# Side-chain requirements for a minibinder against a RagB/SusD family protein

A surface that mixes nonpolar and charged side chains poses a chemical problem: covering the nonpolar groups releases water favorably, but covering the charges can strip them of their hydration. The site considered here, on a RagB/SusD family nutrient uptake outer membrane protein from Bacteroides thetaiotaomicron, sets aliphatic and aromatic residues beside arginine, lysine and glutamate. The sections below follow the effects of substitutions in an 89-residue helical minibinder. All structures and outcomes are predictions from models, and none has been checked by experiment.

Target sequence: MIITSAHKARSSEDDCWTFILDEYEKAAQVLPEEWTGSEVGRLTKGAAYGMKARAALYAKRWQDAVNAALEVEKAGEKRCISTSFRDF

Starting binder: MSLKDQIKKMKKDILESLKELPEYLKKNLPSAEALKIYEILAMAQKEDFKELVELEKELGDDDDDDEDEEEELEELVEEEEEELKKMPN

Computed backbone of the complex, before any changes:
């Protein structure tokens, strides 16, 4: 297997992904699991971890994606990040 | 690299991720949990894939290959989910 210095060309992109994932984690940690009343529809903890999982997958950070998906599961339902919203 | 080329790369990366994830999940999670996590991640990736197909259409004419790619993604996910279900550990 040939390994070149391509990692240097990706370090700034990698830094961007690290920043993005960290920002999603920070937001998710302070968001509630649900909103009620007139605030229904606002971003939840589960949705923020869902967004983190999607970003981690684009960055090919498999463990970060797994960890974020576990937090989605803990937030109660995988349907928070599913296209199945249309099925309601 | 053109924007259209970037979108094609992102679609390819999604397919590669969905193919690579089951082995990673099996190695790092109990098999029942691996299925749950795969379902969550695959649904997120399907949504992203659909958005990329829509962007590609908006940027210019596409071949009918886009419909084949969405079906390929759905078939891939179904196959991987069945594999995870059939071998609980």
């Amino acid at each position: 297997m040939i390994i070149t210095s391509a990692h240097k060309a990706r370090s700034s992109e990698d830094d961007c992904w690290t920043f993005i994932l960290d920002e999603y984690e920070k937001a998710a940690q302070v968001l509630p699991e649900e909103w009620t009343g007139s605030e229904v529809g606002r971003l939840t903890k589960g949705a923020a971890y869902g967004m983190k999982a999607r970003a981690a997958l684009y960055a090919k950070r498999w463990q970060d994606a797994v960890n974020a998906a576990l937090e989605v599961e803990k937030a109660g339902e995988k349907r928070c990040i599913s296209t199945s919203f249309r099925d309601f | 690299m053109s924007l259209k080329d970037q979108i094609k790369k992102m679609k390819k990366d999604i397919l590669e991720s969905l193919k690579e994830l089951p082995e990673y999940l099996k190695k790092n999670l109990p098999s029942a949990e691996a299925l749950k996590i795969y379902e969550i991640l695959a649904m997120a990736q399907k949504e992203d894939f659909k958005e990329l197909v829509e962007l590609e259409k908006e940027l210019g004419d596409d071949d009918d290959d886009d419909e084949d790619e969405e079906e390929e993604l759905e078939e891939l996910v179904e196959e991987e989910e069945e594999e995870l279900k059939k071998m609980p550990n």

Initially, binder helix 1 lies against target Leu57, Tyr58 and Trp62 and forms salt bridges with Lys60. Helix 2 covers target Leu57, Ala65, Ala69 and Leu70 and pairs with the charges of Arg54 and Glu73. Each variant is built on and compared with the current lead, which at first is the starting binder. Substitutions always refer to the binder.

## 1. Ser17Ala + Ile40Arg

Ser17Ala + Ile40Arg is predicted to be deleterious and is dropped. Ala17 keeps the serine's contact with target Trp62 and adds Leu57. Arg40 forms a salt bridge with target Glu73 but gives up the isoleucine's contacts with Ala69 and Val72. The ion pair may not repay the cost of placing a charge beside this nonpolar patch, although the two substitutions cannot be judged separately.

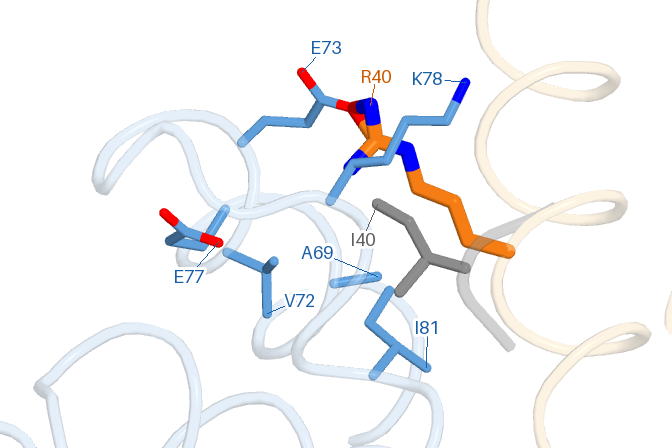
Ile40Arg near target Ala69, Val72 and Glu73, with the old side chain in gray, the new one in orange and target residues in blue. Only one of the repeated predictions is pictured each time, with dashes for its possible hydrogen bonds; the text follows the consensus of the predictions, so the two can differ.

## 2. Ala44Ile

Ala44Ile is expected to enhance affinity, and this variant becomes the current lead. Both side chains rest against target Arg54 from helix 2, so the gain involves no new partner. The larger, branched isoleucine probably covers more of the arginine's hydrocarbon stem, which offers nonpolar surface despite the charge at its tip.

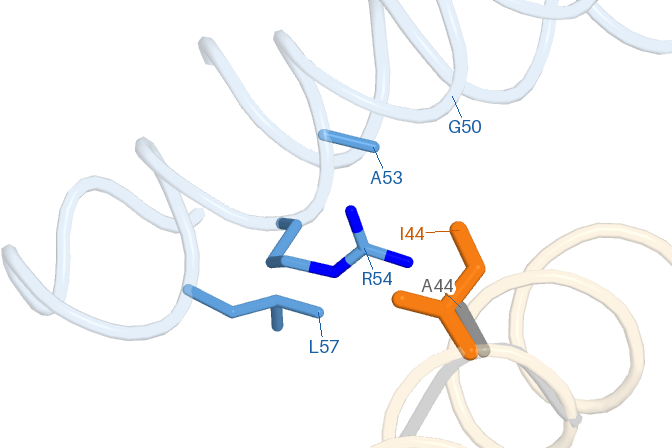
Ala44Ile beside target Gly50, Ala53, Arg54 and Leu57, with the old binder superposed on the new pose.

## 3. Ser17Ile + Tyr24Phe

The Ser17Ile + Tyr24Phe variant is a better predicted binder and takes over as the current lead. Where serine met only target Trp62, Ile17 also reaches Leu57 and Tyr58, plausibly filling nonpolar space between them. Phe24 stays against target Trp62, Gln63 and Val66 but loses the tyrosine's hydrogen bond to Gln63.

Nearby, binder Ile14 gains contact with target Tyr58, and binder Glu20 pairs with target Lys60. Binder Leu21 and Leu29 part from target Leu57 and Val66, respectively. The benefit cannot be assigned to either substitution alone.

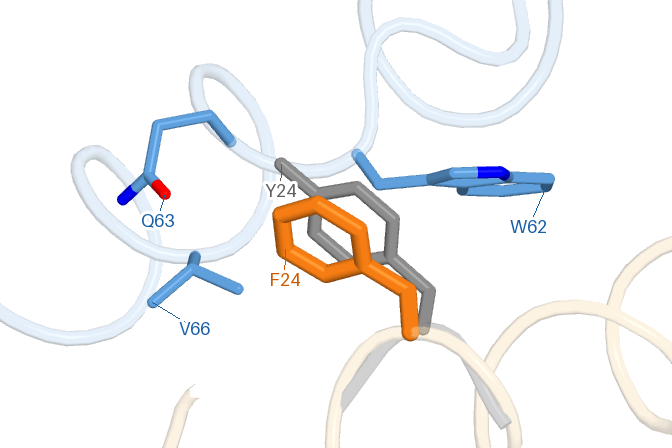
Tyr24Phe beside target Trp62, Gln63 and Val66, with the old binder superposed on the new pose.

## 4. Pro22Gly + Gln45Leu

Pro22Gly + Gln45Leu comes out ahead in the prediction, and both substitutions enter the current lead. Leu45 keeps the glutamine's contact with target Leu57 and adds Tyr58, neighbors that should suit a hydrocarbon better than an amide. Binder Glu20 also settles against target Lys60, and binder Leu21 regains target Leu57. Position 22 makes no lasting contact in either form, but removing a proline could relax helix 1, so either change may contribute.

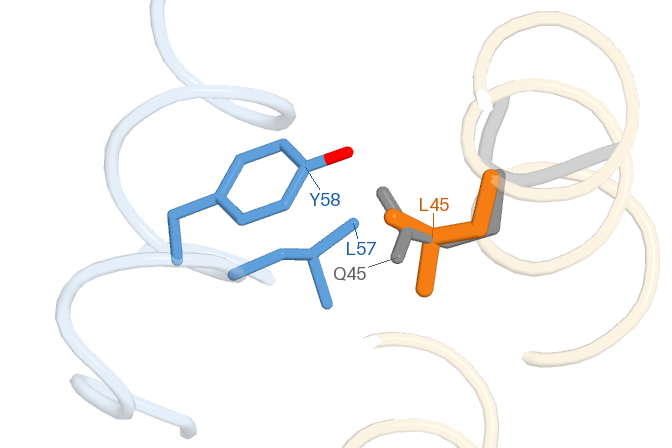
Gln45Leu beside target Leu57 and Tyr58.

## 5. Lys36Arg

Lys36Arg is predicted to be neutral and is not retained. Arginine preserves the salt bridge from helix 2 to target Glu73 while losing the lysine's close packing against that residue. Either cation appears adequate here.

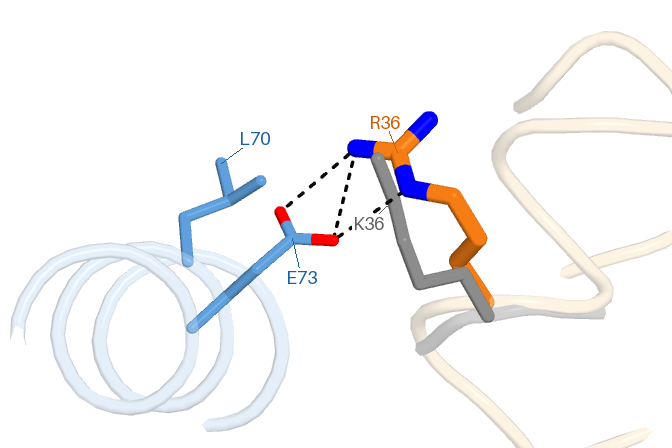
Lys36Arg near target Leu70 and Glu73.

## 6. Glu23Lys + Val53Ala

With Glu23Lys + Val53Ala, predicted binding is essentially unchanged, and the current lead stands. Neither position 23 in helix 1 nor position 53 in helix 2 engages the target consistently, before or after, which probably explains the indifference.

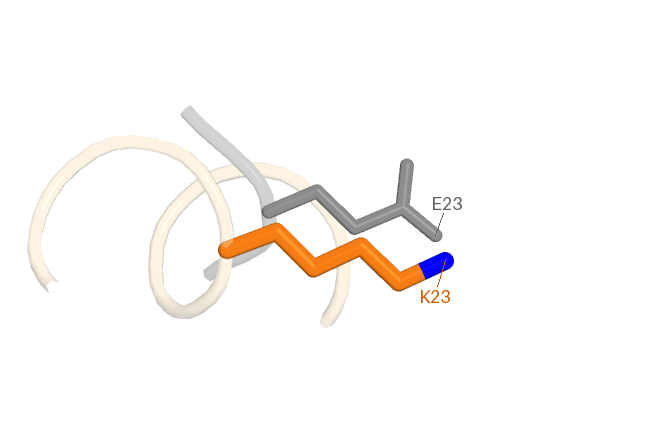
Glu23Lys, with no target residue near enough to be drawn.

## 7. Glu39Lys

Glu39Lys comes out level in the prediction and is set aside. Although it belongs to helix 2, which carries much of the interface, position 39 has no stable target partner with either charge.

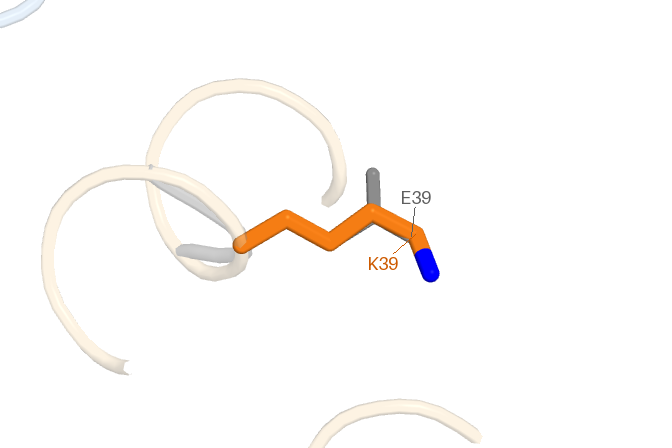
Glu39Lys, with the old binder superposed on the new pose and no target residue within drawing range.

## 8. Ile17Tyr + Ile44Asp

Ile17Tyr + Ile44Asp is computed to be unfavorable, so both isoleucines stay. Tyr17 retains target Tyr58 and Trp62 but exchanges Leu57 for Lys60, suggesting that the ring fits differently. Asp44 remains against target Arg54 and adds a salt bridge to it. Meanwhile, binder Glu16 loses its salt bridge to target Lys60, and binder Glu20 and Asp48 no longer sit snugly against target Lys60 and Arg54, respectively. Excess bulk at 17, a partly dehydrated carboxylate at 44, or both could outweigh the new ion pair.

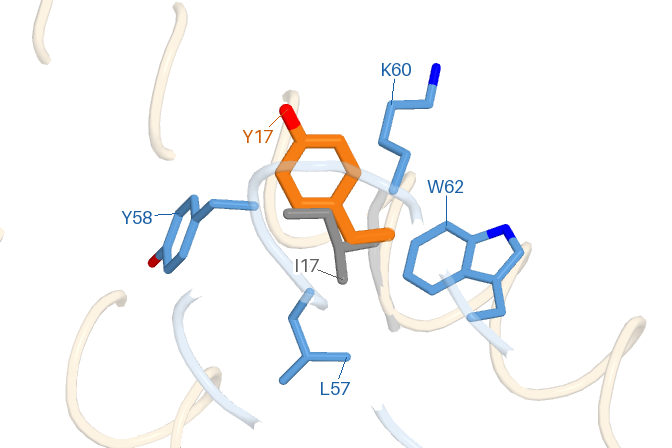
Ile17Tyr among target Leu57, Tyr58, Lys60 and Trp62.

## 9. Glu20Gln

Glu20Gln is expected to leave affinity about the same and is not adopted. The amide still touches target Trp62 but loses the glutamate's packing and salt bridge with Lys60. The bridge from binder Glu16 to that lysine also disappears. These ion pairs seem to add little, perhaps because water solvates the separated charges comparably well.

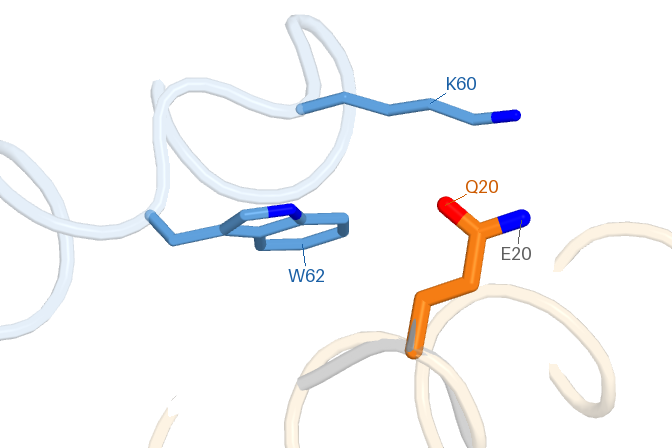
Glu20Gln near target Lys60 and Trp62.

## 10. Glu47Lys

The charge reversal Glu47Lys is computed to be neutral, leaving the current lead in place. Unlike neighboring binder Asp48, which pairs with target Arg54, neither residue at position 47 holds a persistent contact across the interface.

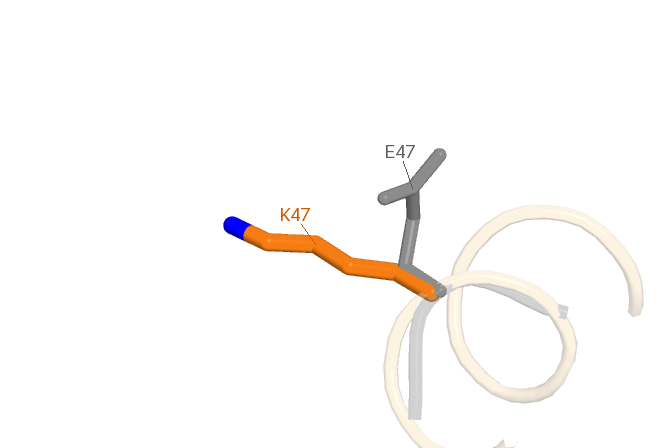
Glu47Lys, with no target residue close enough to show.

## 11. Asp65Asn

Asp65Asn makes no appreciable difference to predicted binding and is not kept. It removes a negative charge from helix 3, at a position where neither acid nor amide interacts steadily with the target.

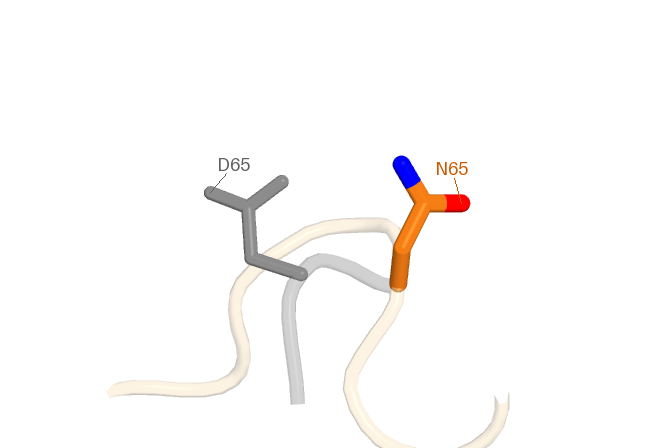
Asp65Asn, with no target residue in drawing range.

## 12. Leu45Met + Val77Ile

Leu45Met + Val77Ile gives a comparable predicted binder, and the current lead is unchanged. Methionine reaches target Leu57 and Tyr58 as leucine does, although binder Ile14 loses contact with that tyrosine. Position 77, in helix 3, stays out of the interface. Position 45 thus appears to accept either nonpolar side chain.

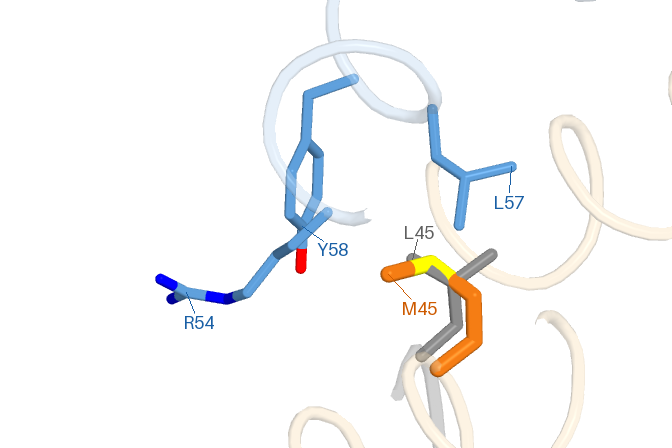
Leu45Met near target Arg54, Leu57 and Tyr58.

## 13. Phe24Ala + Ile40Ala

Phe24Ala + Ile40Ala is predicted to be neutral and is not carried forward. In the current lead, Phe24 meets target Trp62 and Gln63, while Ile40 meets only target Ala69. Ala24 keeps just the tryptophan contact, Ala40 has no regular partner, and binder Ile37 also loses target Ala69. Tolerance of both truncations suggests that neither large side chain is essential. It also points indirectly to Ile17 as the likelier contributor in variant 3.

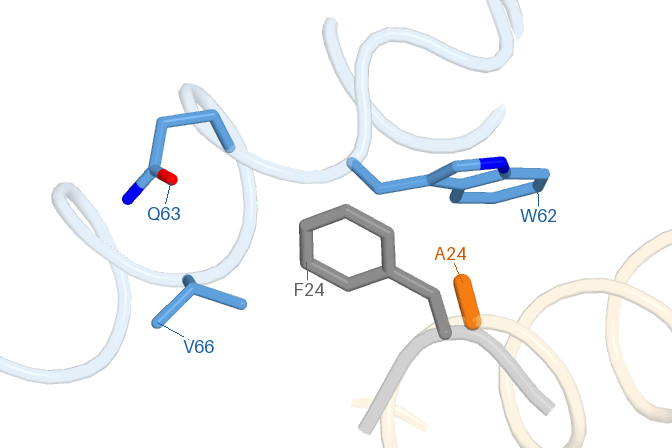
Phe24Ala near target Trp62, Gln63 and Val66.

## 14. Ile17Val + Ile40Met

Ile17Val + Ile40Met comes out about even in the prediction, so the current lead remains. The shorter Val17 holds target Leu57 and Trp62 but loses Tyr58, whereas Met40 extends beyond target Ala69 to Val72 and Glu73. The loss and gain may offset each other, or both may be minor.

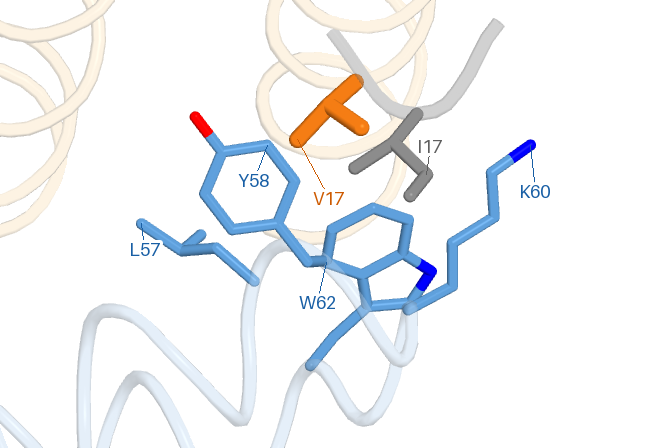
Ile17Val among target Leu57, Tyr58, Lys60 and Trp62.

## 15. Glu20Pro + Ile37Val

Little change in affinity is expected from Glu20Pro + Ile37Val, which is not retained. Pro20 touches target Trp62 but not Lys60, and Val37 keeps target Val66 and Leu70 but not Ala69. Binder Glu33 gains target Leu70, while binder Glu16 and Leu45 lose target Lys60 and Tyr58, respectively. The contacts do not explain why these losses, together with a proline in helix 1, are tolerated.

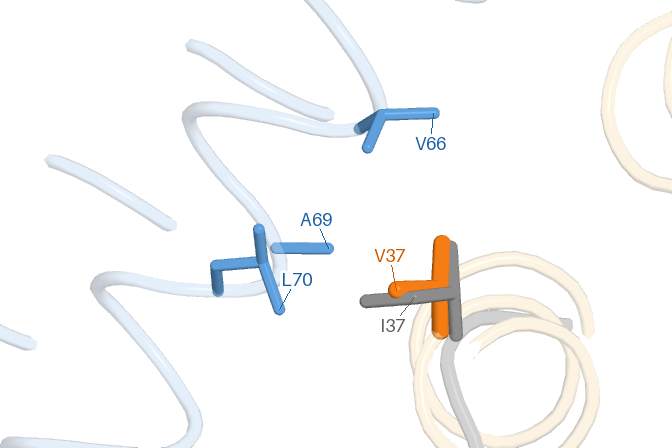
Ile37Val beside target Val66, Ala69 and Leu70.

## 16. Glu20Arg + Ile40Thr

Glu20Arg + Ile40Thr is computed to be neither favorable nor unfavorable, and the current lead stands. Arg20 stays against target Trp62, but the salt bridges from binder positions 16 and 20 to target Lys60 are lost. Thr40 only grazes target Ala69, Glu73 and Lys78, whereas isoleucine rested on Ala69. Since alanine and threonine are both tolerated at 40, at least in this background, lost packing alone is a doubtful explanation for variant 1.

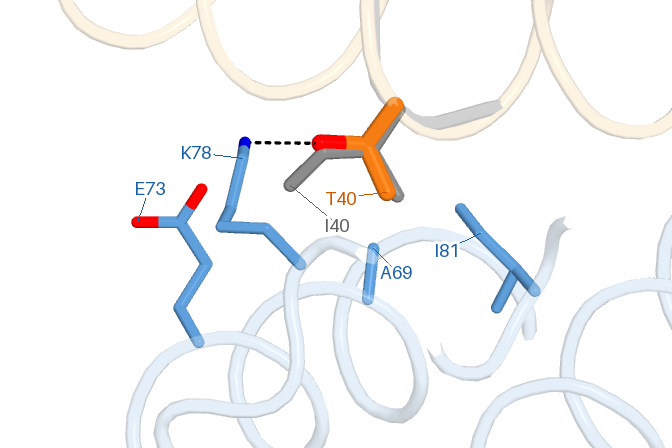
Ile40Thr near target Ala69, Glu73, Lys78 and Ile81, with the old binder superposed on the new pose.

## 17. Glu20Gln + Glu79Asp

Glu20Gln + Glu79Asp is predicted to be neutral and is not adopted. As in variant 9, Gln20 keeps target Trp62, while target Lys60 loses its salt bridges to binder positions 16 and 20. Position 79, in helix 3, has no lasting target contact with either acid.

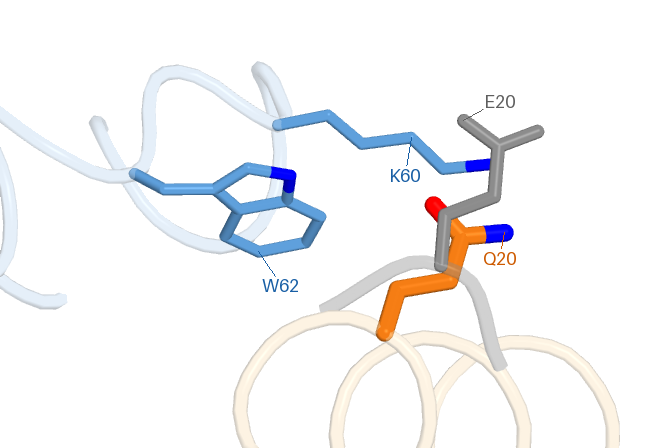
Glu20Gln beside target Lys60 and Trp62.

## The resulting design and what the site favors

The best design overall is variant 4, which carries Ser17Ile + Pro22Gly + Tyr24Phe + Ala44Ile + Gln45Leu. It is a far better predicted binder than the starting design, and its interface is modelled with confidence.

Final binder: MSLKDQIKKMKKDILEILKELGEFLKKNLPSAEALKIYEILAMILKEDFKELVELEKELGDDDDDDEDEEEELEELVEEEEEELKKMPN

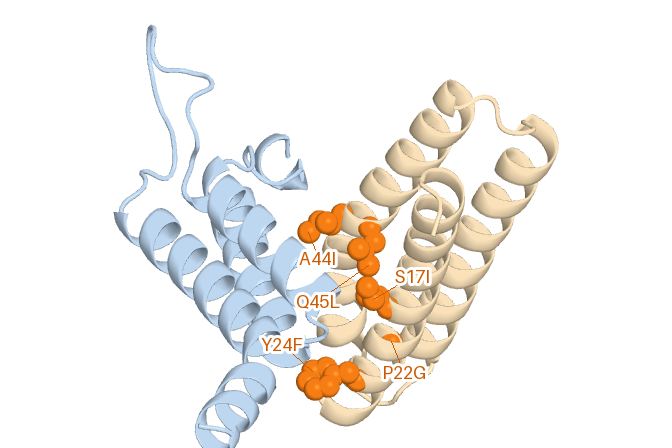
The final complex, with the target in pale blue, the binder in pale orange and side chains that differ from the start as orange spheres.

The predictions favor a nonpolar face spanning binder helices 1 and 2. Binder Ile14, Ile17, Leu21 and Leu45 together cover the target's Leu57, Tyr58 and Trp62, while binder Ile37 and Leu41 cover the target's Ala65, Val66, Ala69 and Leu70. The clearest preference is for isoleucine over alanine at 44, against target Arg54. Paired substitutions support a branched aliphatic residue at 17, leucine or methionine at 45, and isoleucine or valine at 37. Binder Ile14, Leu21, Leu41 and Asp48 are never varied, so their roles rest on modelled contacts alone.

Around this face, the predicted interface has a cation at binder position 36 opposite target Glu73 and an aspartate at 48 opposite target Arg54. Binder positions 20, 24 and 40 tolerate varied side chains, the salt bridges to target Lys60 appear dispensable, and charge changes outside the interface bring no predicted gain. The combinations to avoid are alanine at 17 with arginine at 40, and tyrosine at 17 with aspartate at 44. Each trades an interfacial isoleucine for a new salt bridge, and in each case the predictions favor the design that keeps the isoleucine.